Biochemist: What is the target, and where does the antibody sit on it?

Structural biologist: It is a stress-response A/B barrel domain-containing protein from Streptomyces, possibly just one domain of it. The site is mostly helical, mixing charged and hydrophobic side chains beside a few strand residues. Every structure and outcome here is computed, and none rests on a binding measurement.

Biochemist: The target sequence is: MIRHTVLFRFRPEVDWSDARARAAEAATAGHPDHIEEILGWEFGRNMTERPVAYDFALIGTFADRGAVDRYLVHPDHVRGVELWKEIATWVVADFAVA

The starting antibody Fv is: VH: QVQLQESGPGLVKPSQTLSLTCTVSGYSITDVVRWNWIRQHPGKGLEWIGYIFFDGYTNYNPSLKSRVTISRDTSKNQFSLKLSSVTAADTAVYYCARREGLLDYWGQGTLVTVSS VL: DVVMTQSPLSLPVTLGQPASISCRSSQSLLNPDGYLDLEWFQQRPGQSPRLLIYGASYRLSGVPDRFSGSGSGTDFTLKISRVEAEDVGVYYCYQNLESPYTFGQGTKLEIK

This is the structural model for those sequences.
């Protein structure tokens, strides 16, 4: 299995009062309803005030690398990426689990 | 079924404001999507003009930013393009298009000629 | 601005033969998650543009499998395995990675 981990950081002018940020969050939350490859889905807003902290975290679980690849190009995910890239940057780590 | 239809004057005089409206049917312009204007110059390629987002946020091509305004009228399910101080270089077919992650619906296009 | 450069600009092809169109971007179109923000459009004579390929290589539903896309980073290719009469038109690559979003110049495909 693969754990797909994503950390999002808002651009300087953006916070959770921005309707675009809430729309991006809602799109991410809705991915399991449209994308069969998602076996597990956890996400949340940052709750700490550390300078190193990102603003939103997502952890997805997938069967294998092929499942991650199909998820990445799924039209619902493409729509989600479109929303996030207007308001944030992000980093990714994918790692194997049993 | 989503349909987009451009409307407006086909002829505009130099230095005036080009004004177009896109009427959307089968879909609400308040849904979380980008509402784009794209133009095609005669014998040339396509140029992205800008979009208005569901919340009213606008993003414009910097080459046109000083002259362009995109707005919406949610009560009529319409969005509009205004391009000020036009010249013959603004003669083009103007398309409205929906982007929900992908540019999946386009209007038929309307030719606007800038000529005295 | 990301500059999109297509070649050739004019492509005469014999019916039933393959066609290949190149597109080069002035910078990488790779999103942080590995998605390539490169799309291919077809514009038939007198029609609006139609999306064919997204993510550099993924066909939109309803697009014939004779169309295929490939590429990475800055170099992309659209291929038609066997050209049909209905394929006549202008083909555009498009980047949606970074505003202003930009098209290539277009490649006019004609039957010779």
């Amino acid at each position: 299995m693969i754990r797909h981990t994503v950390l999002f950081r808002f651009r300087p002018e953006v916070d959770w009062s921005d309707a675009r940020a809430r729309a991006a969050e809602a799109a991410t939350a809705g991915h399991p309803d449209h994308i069969e490859e998602i076996l597990g889905w956890e996400f949340g807003r940052n709750m700490t005030e550390r300078p190193v902290a990102y603003d939103f975290a997502l952890i997805g679980t997938f069967a294998d690398r092929g499942a991650v690849d199909r998820y990445l190009v799924h039209p619902d995910h493409v729509r989600g990426v479109e929303l996030w890239k207007e308001i944030a940057t992000w980093v990714v780590a994918d790692f194997a689990v049993a | 079924q989503v349909q987009l239809q451009e409307s407006g004057p086909g002829l505009v005089k130099p230095s005036q404001t080009l004004s177009l409206t896109c009427t959307v049917s089968g879909y609400s312009i308040t849904d979380v999507v980008r509402w784009n204007w794209i133009r095609q110059h005669p014998g040339k390629g396509l140029e992205w003009i800008g979009y208005i987002f569901f919340d009213g946020y606008t993003n414009y091509n910097p080459s046109l930013k000083s002259r362009v305004t995109i707005s919406r009228d949610t009560s009529k399910n319409q969005f509009s393009l205004k391009l000020s101080s036009v010249t013959a270089a603004d003669t083009a077919v103007y398309y409205c298009a929906r982007r929900e992650g992908l540019l999946d619906y386009w209007g038929q296009g309307t030719l606007v000629t800038v000529s005295s | 601005d990301v500059v999109m450069t297509q070649s050739p600009l004019s492509l005469p092809v014999t019916l039933g033969q393959p066609a290949s169109i190149s597109c080069r971007s002035s910078q990488s179109l790779l999103n942080p998650d590995g998605y390539l923000d490169l799309e291919w459009f077809q514009q038939r004579p007198g029609q609006s543009p139609r999306l064919l390929i997204y993510g550099a290589s993924y066909r939109l539903s309803g697009v014939p499998d004779r169309f295929s896309g490939s590429g990475s980073g800055t170099d992309f290719t659209l291929k038609i395995s066997r050209v049909e009469a209905e394929d006549v038109g202008v083909y555009y690559c498009y980047q949606n990675l970074e505003s202003p979003y930009t098209f290539g110049q277009g490649t006019k495909l004609e039957i010779k």

Numbering is sequential along each chain, and each mutant is compared with the best design so far, the reference. What does light-chain Pro32Met do?

Structural biologist: It makes no real difference in the prediction. In CDR-L1, proline rests against the target's Trp90. Methionine also reaches Thr89, and light-chain Asp33 gains contact with Trp90, but this brings no net benefit. The starting design remains the reference.

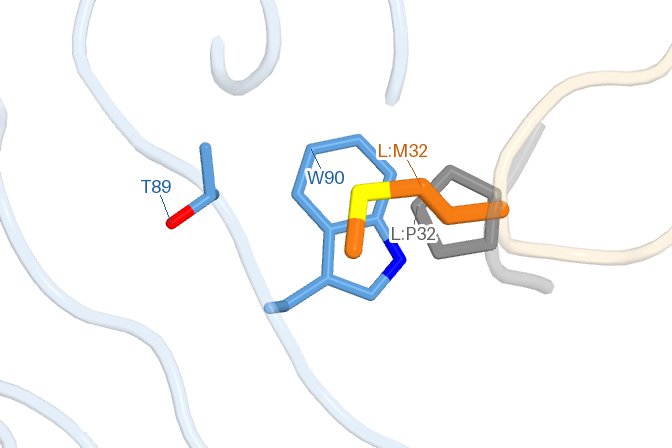
Light-chain Pro32Met near the target's Thr89 and Trp90, with the old side chain gray, the new one orange and target residues blue. These views use one predicted model apiece and draw its polar contacts as dashes; the text follows the consensus of the predictions, so the two can differ.

Biochemist: What about heavy-chain Tyr51Phe + light-chain Tyr35Arg + Tyr54Val?

Structural biologist: The predicted effect is strongly negative. These tyrosines respectively hydrogen-bond to the target's Glu86, lie against Val78 and hydrogen-bond to the Val73 backbone. The mutant cannot be placed reliably, so its new contacts are unknown and no single substitution can be blamed.

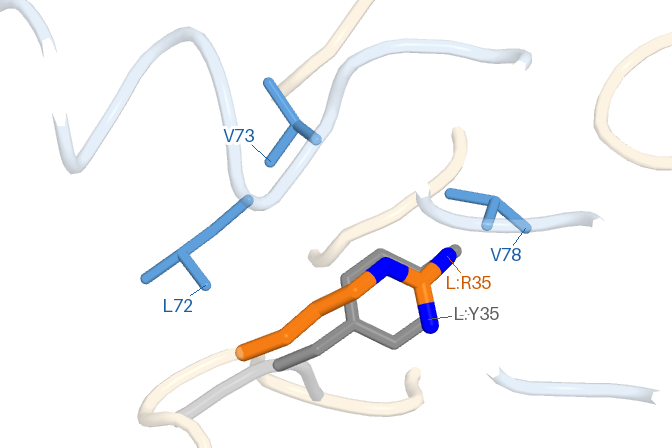
Light-chain Tyr35Arg with the target's Leu72, Val73 and Val78.

Biochemist: And heavy-chain Val32Ile + Arg99Asn + light-chain Asp33Glu?

Structural biologist: That comes out about level, so the reference stays. Isoleucine keeps valine's contacts with the target's Ala23 and Leu83, while asparagine gives up the salt bridge to Glu82. Where Asp33 meets Leu72, the longer glutamate hydrogen-bonds to His77 and Trp90. Gain and loss may cancel.

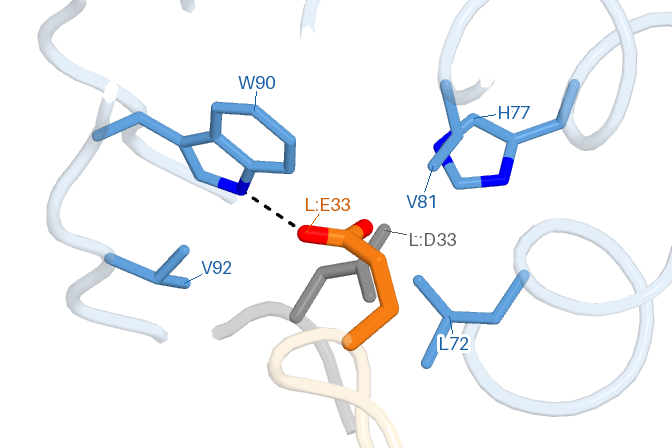
Light-chain Asp33Glu with the target's Leu72, His77, Val81 and Trp90.

Biochemist: How does heavy-chain Val32His fare?

Structural biologist: It is expected to hurt. This CDR-H1 valine sits against the target's Ala23 and Leu83, a greasy patch that may suit a polar ring poorly. The mutant's placement is too uncertain to confirm that.

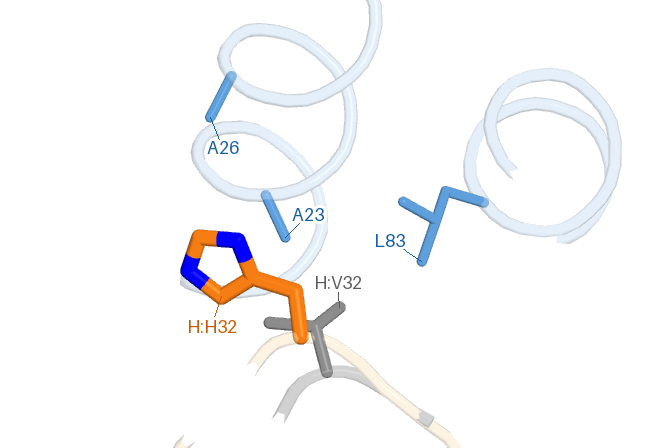
Heavy-chain Val32His beside the target's Ala23, Ala26 and Leu83.

Biochemist: What of heavy-chain Tyr51His + Arg99Met + light-chain Tyr58Met?

Structural biologist: It comes out behind in the prediction. The original residues supply a hydrogen bond to the target's Glu86, a salt bridge to Glu82 and contact with Val73. No dependable arrangement emerges for the mutant, leaving the cause open.

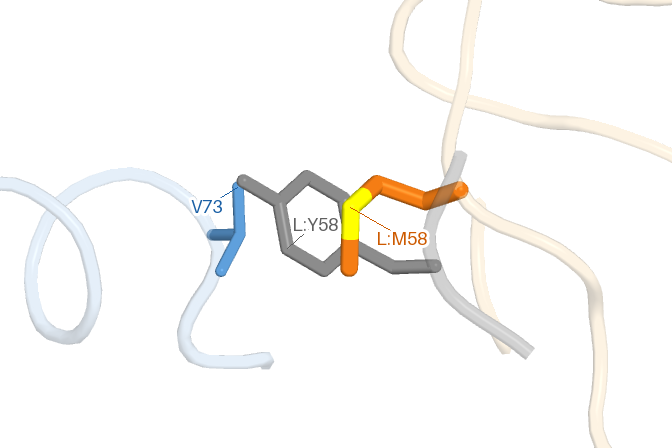
Light-chain Tyr58Met next to the target's Val73.

Biochemist: What happens with heavy-chain Tyr57Arg?

Structural biologist: It is predicted to improve binding greatly and becomes the reference. In CDR-H2, tyrosine lies along the target's Arg20. Arginine keeps that contact and adds a salt bridge to Asp18, which probably outweighs having two positive charges close together. The heavy-chain Gly101 backbone also gains a hydrogen bond to the target's Glu82, although heavy-chain Tyr51 loses its bond to Glu86 and light-chain Pro32 leaves Trp90.

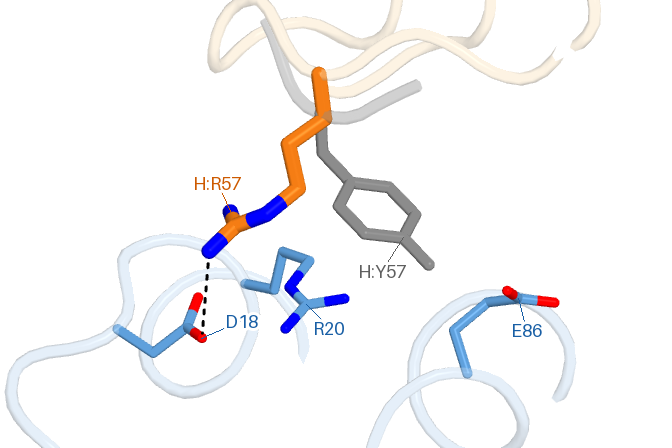
Heavy-chain Tyr57Arg with the target's Asp18, Arg20 and Glu86.

Biochemist: And heavy-chain Phe53Met + light-chain Tyr58Leu + Tyr101Thr?

Structural biologist: This mutant falls far behind in the prediction. Phe53 fits against the target's Arg20 and Leu83, whereas methionine only grazes Glu86. Leucine still meets Val73, and threonine loses an already faint contact with Glu86. Losing the phenylalanine ring is a plausible cause, though it is not isolated.

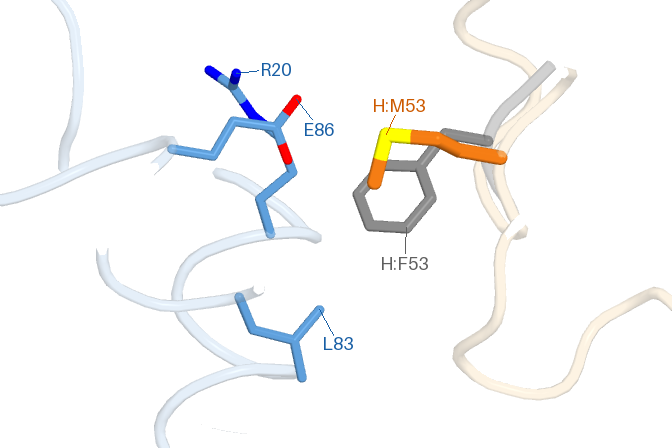
Heavy-chain Phe53Met with the target's Arg20, Leu83 and Glu86.

Biochemist: What does heavy-chain Val32Trp do?

Structural biologist: It is expected to hurt badly. Tryptophan keeps the target's Ala23 and Leu83 and adds Ala26, and heavy-chain Tyr51 regains its bond to Glu86, so the contacts don't explain the result. With isoleucine tolerated in combination and histidine unfavorable, I infer that this position prefers a compact aliphatic side chain.

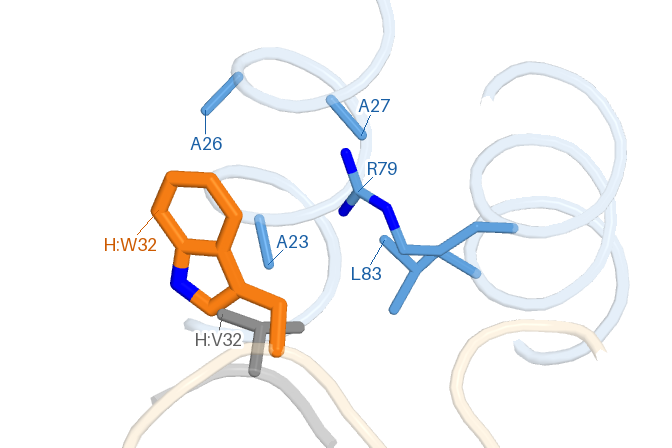
Heavy-chain Val32Trp with the target's Ala23, Ala26 and Leu83.

Biochemist: How about light-chain Tyr54Phe + Tyr58Trp + Tyr101Trp?

Structural biologist: The predicted effect is negative. Without its hydroxyl, framework residue 54 cannot hydrogen-bond to the target's Val73 backbone and only brushes that residue. The tryptophans do much as the tyrosines did, at Val73 and marginally at Glu86. The missing hydroxyl may be responsible.

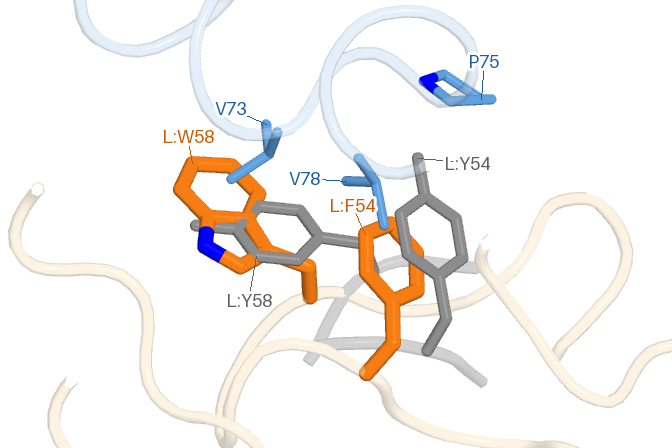
Light-chain Tyr54Phe and Tyr58Trp with the target's Val73, Pro75 and Val78.

Biochemist: And heavy-chain Arg34Glu + Phe54Leu + light-chain Asn31Thr?

Structural biologist: That is predicted to impair binding severely. Arg34 in CDR-H1 forms salt bridges with the target's Glu82 and Glu86; glutamate loses them and sets a negative charge near Glu86. Leucine retains little of phenylalanine's contact with Ala19 and Ala23, and residue 31 stays peripheral. The charge reversal is the likeliest contributor.

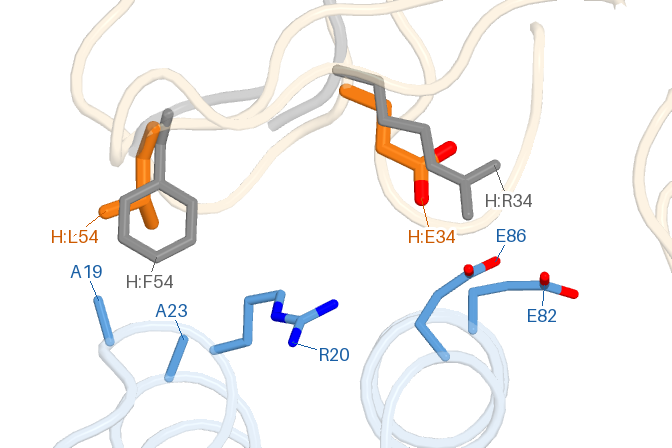
Heavy-chain Arg34Glu and Phe54Leu with the target's Ala19, Ala23, Glu82 and Glu86.

Biochemist: What about heavy-chain Arg57Lys + light-chain Asp37Asn + Tyr54Asn?

Structural biologist: It comes out far behind in the prediction. Lysine misses the target's Asp18 yet stays near the like-charged Arg20. Neutralizing Asp37 removes its salt bridge to Lys85, while Asn54 preserves the bond to the Val73 backbone. The lost ion pairs could account for it.

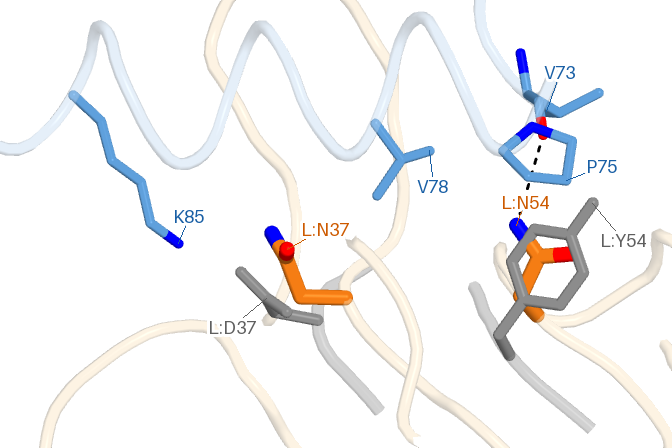
Light-chain Tyr54Asn and Asp37Asn with the target's Val73, Val78 and Lys85.

Biochemist: How does heavy-chain Arg99Asp fare?

Structural biologist: The predicted effect is negative. This CDR-H3 arginine pairs with the target's Glu82, whereas aspartate finds no lasting partner, and the bond from heavy-chain Gly101 to Glu82 disappears too. Since asparagine was tolerated in combination, the trouble may be the added negative charge more than the lost bridge.

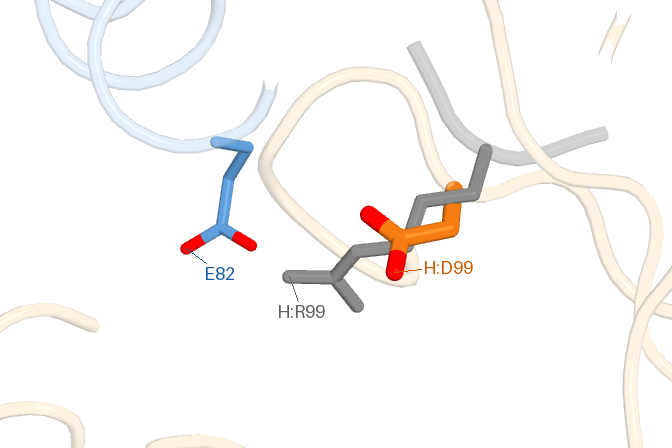
Heavy-chain Arg99Asp near the target's Glu82.

Biochemist: And light-chain Tyr54Asp?

Structural biologist: It is expected to hurt a great deal. Tyrosine hydrogen-bonds to the target's Val73 backbone, but aspartate makes no stable contact, and heavy-chain Gly101 again loses Glu82. A short, charged side chain probably suits this nonpolar stretch poorly.

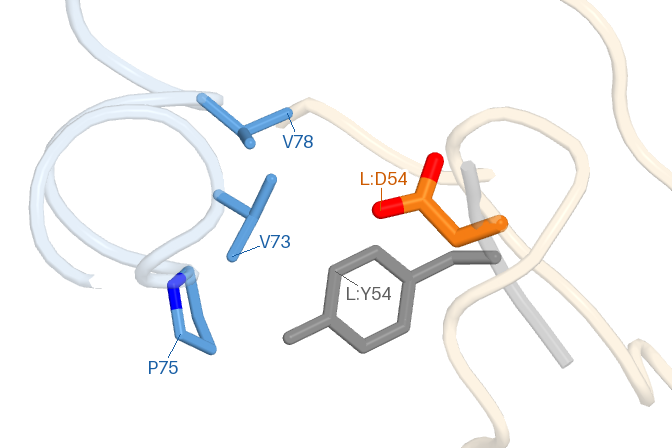
Light-chain Tyr54Asp with the target's Val73, Pro75 and Val78.

Biochemist: What happens with heavy-chain Arg34Val + Phe54Trp + light-chain Asn31Lys?

Structural biologist: The predicted effect is large and negative. Valine cannot reproduce arginine's salt bridges to the target's Glu82 and Glu86, and tryptophan adds bulk where phenylalanine meets Ala19 and Ala23. Asn31 only skims Lys85. The modelled complex is unreliable, so any explanation is tentative.

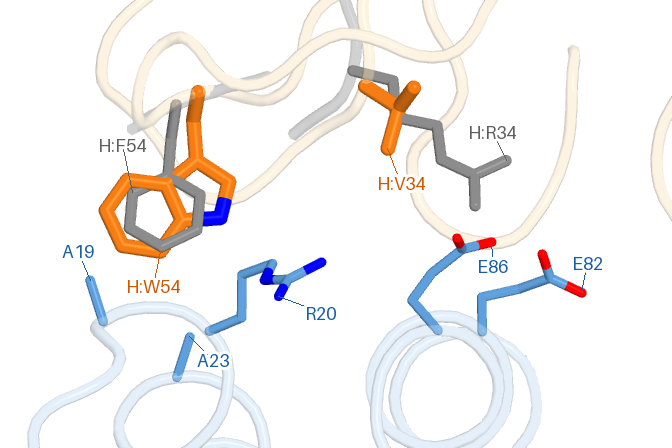
Heavy-chain Phe54Trp and Arg34Val with the target's Ala19, Ala23, Glu82 and Glu86.

Biochemist: What does heavy-chain Glu100Asp do?

Structural biologist: It comes out ahead in the prediction and is the new reference. In CDR-H3, glutamate lies against the target's Arg79 without pairing with it. Aspartate keeps the contact and forms a salt bridge, presumably because the shorter side chain positions its carboxylate better.

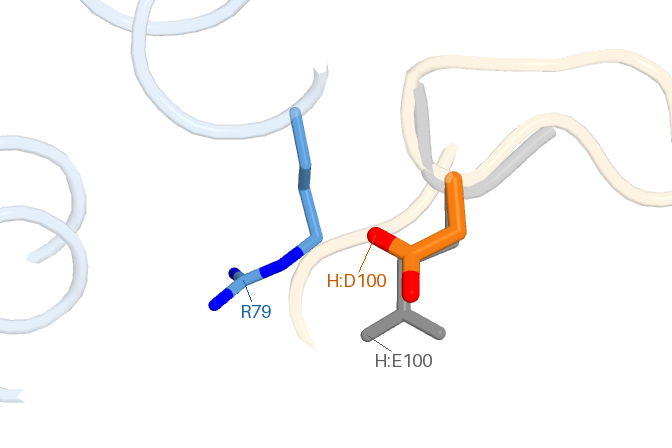
Heavy-chain Glu100Asp beside the target's Arg79.

Biochemist: And heavy-chain Arg99Gln + Leu102Phe + light-chain Tyr58Val?

Structural biologist: This is expected to help, and all three enter the reference. Glutamine replaces the salt bridge to the target's Glu82 with a hydrogen bond. Phenylalanine extends leucine's contact with Val78 to Pro75, and valine still meets Val73. Heavy-chain Val33 also takes over from Val32 at the interface, touching the target's Arg79, Glu82 and Leu83. Better hydrophobic fit may contribute, but the credit cannot be divided.

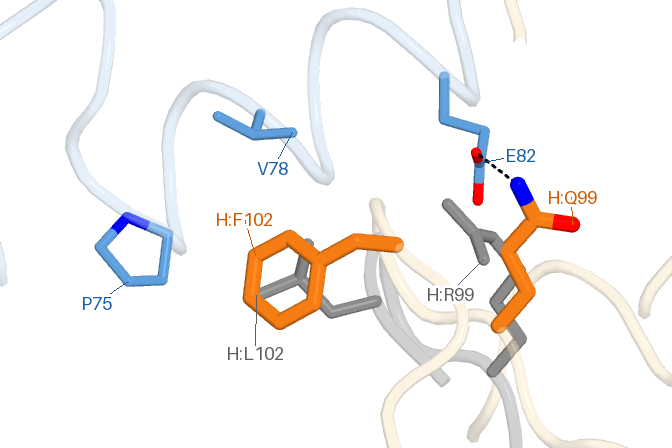
Heavy-chain Leu102Phe and Arg99Gln with the target's Pro75, Val78 and Glu82.

Biochemist: How about heavy-chain Val33Met + Asp100Ser + light-chain Asp33His?

Structural biologist: It is predicted to impair binding sharply. Methionine loses most of valine's contacts, and serine gives up the salt bridge to the target's Arg79. Histidine lies against His77, Val81 and Trp90 but lacks aspartate's hydrogen bond to His77. Any of these losses could matter.

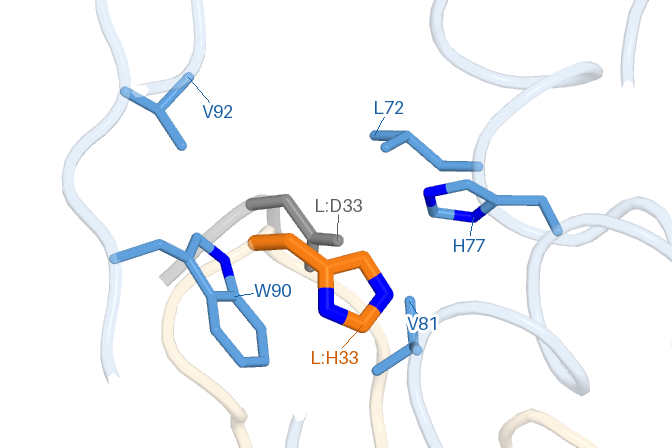
Light-chain Asp33His with the target's His77, Val81 and Trp90.

Biochemist: What of light-chain Asp33Glu + Asp37Glu + Leu97Tyr?

Structural biologist: The predicted effect is positive, and this becomes the reference. Asp33 touches the target's Leu72 and hydrogen-bonds to His77; glutamate keeps both and reaches the strands, bonding to His4 and contacting Val92. Glu37 preserves the salt bridge to Lys85, which residue 97 only grazes either way. The longer reach at 33 may explain the gain, though that substitution never appears alone.

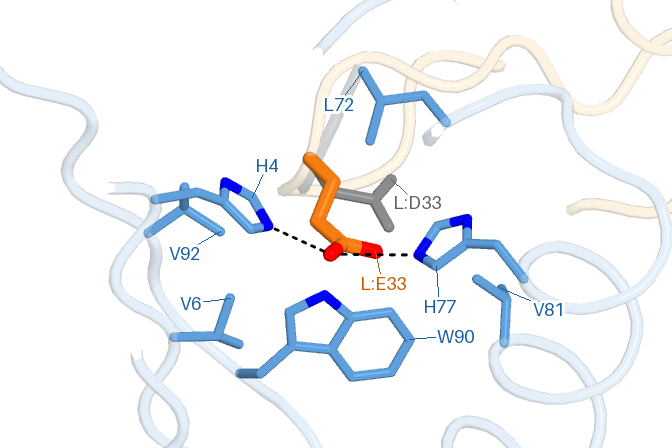
Light-chain Asp33Glu with the target's His4, Leu72, His77 and Val92.

Biochemist: Which design is best overall?

Structural biologist: That one, carrying heavy-chain Tyr57Arg + Arg99Gln + Glu100Asp + Leu102Phe and light-chain Asp33Glu + Asp37Glu + Tyr58Val + Leu97Tyr. It comes out far ahead of the start in the prediction, with a confidently modelled interface.

Its sequence is: VH: QVQLQESGPGLVKPSQTLSLTCTVSGYSITDVVRWNWIRQHPGKGLEWIGYIFFDGRTNYNPSLKSRVTISRDTSKNQFSLKLSSVTAADTAVYYCARQDGFLDYWGQGTLVTVSS VL: DVVMTQSPLSLPVTLGQPASISCRSSQSLLNPEGYLELEWFQQRPGQSPRLLIYGASVRLSGVPDRFSGSGSGTDFTLKISRVEAEDVGVYYCYQNYESPYTFGQGTKLEIK

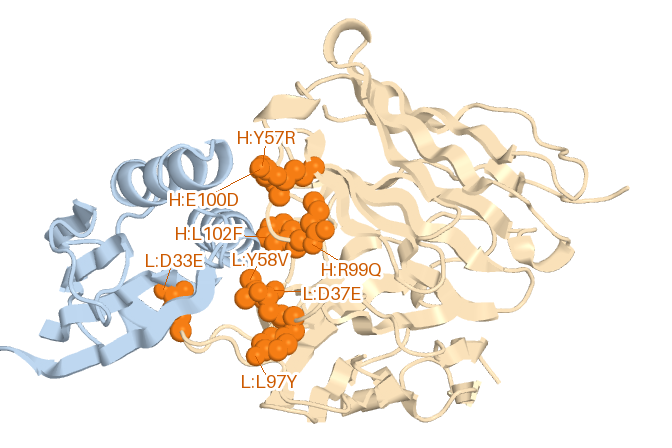
The final complex, with the target pale blue, the antibody pale orange and side chains differing from the start as orange spheres.

Biochemist: So what does this target want from a binder?

Structural biologist: The predictions favor well-placed charge partners. On the heavy chain, that means Arg57 for the target's Asp18, Arg34 for Glu82 and Glu86, and Asp100 for Arg79, with neutral Gln99 able to serve Glu82. On the light chain, they favor an acid at 37 for the target's Lys85 and glutamate at 33 for His4 and His77.

Among those charges, they favor hydrophobic cover: heavy-chain Val33, Phe53 and Phe54 around the target's Leu83, heavy-chain Phe102 against Pro75 and Val78, and light-chain Tyr54 bonding to the target's Val73 backbone.

They disfavor histidine or tryptophan at heavy-chain 32, aspartate at heavy-chain 99 or light-chain 54, and combinations that remove heavy-chain Arg34. The clearest predicted gains come from completing ion pairs, while extra contact alone is no assurance of improvement.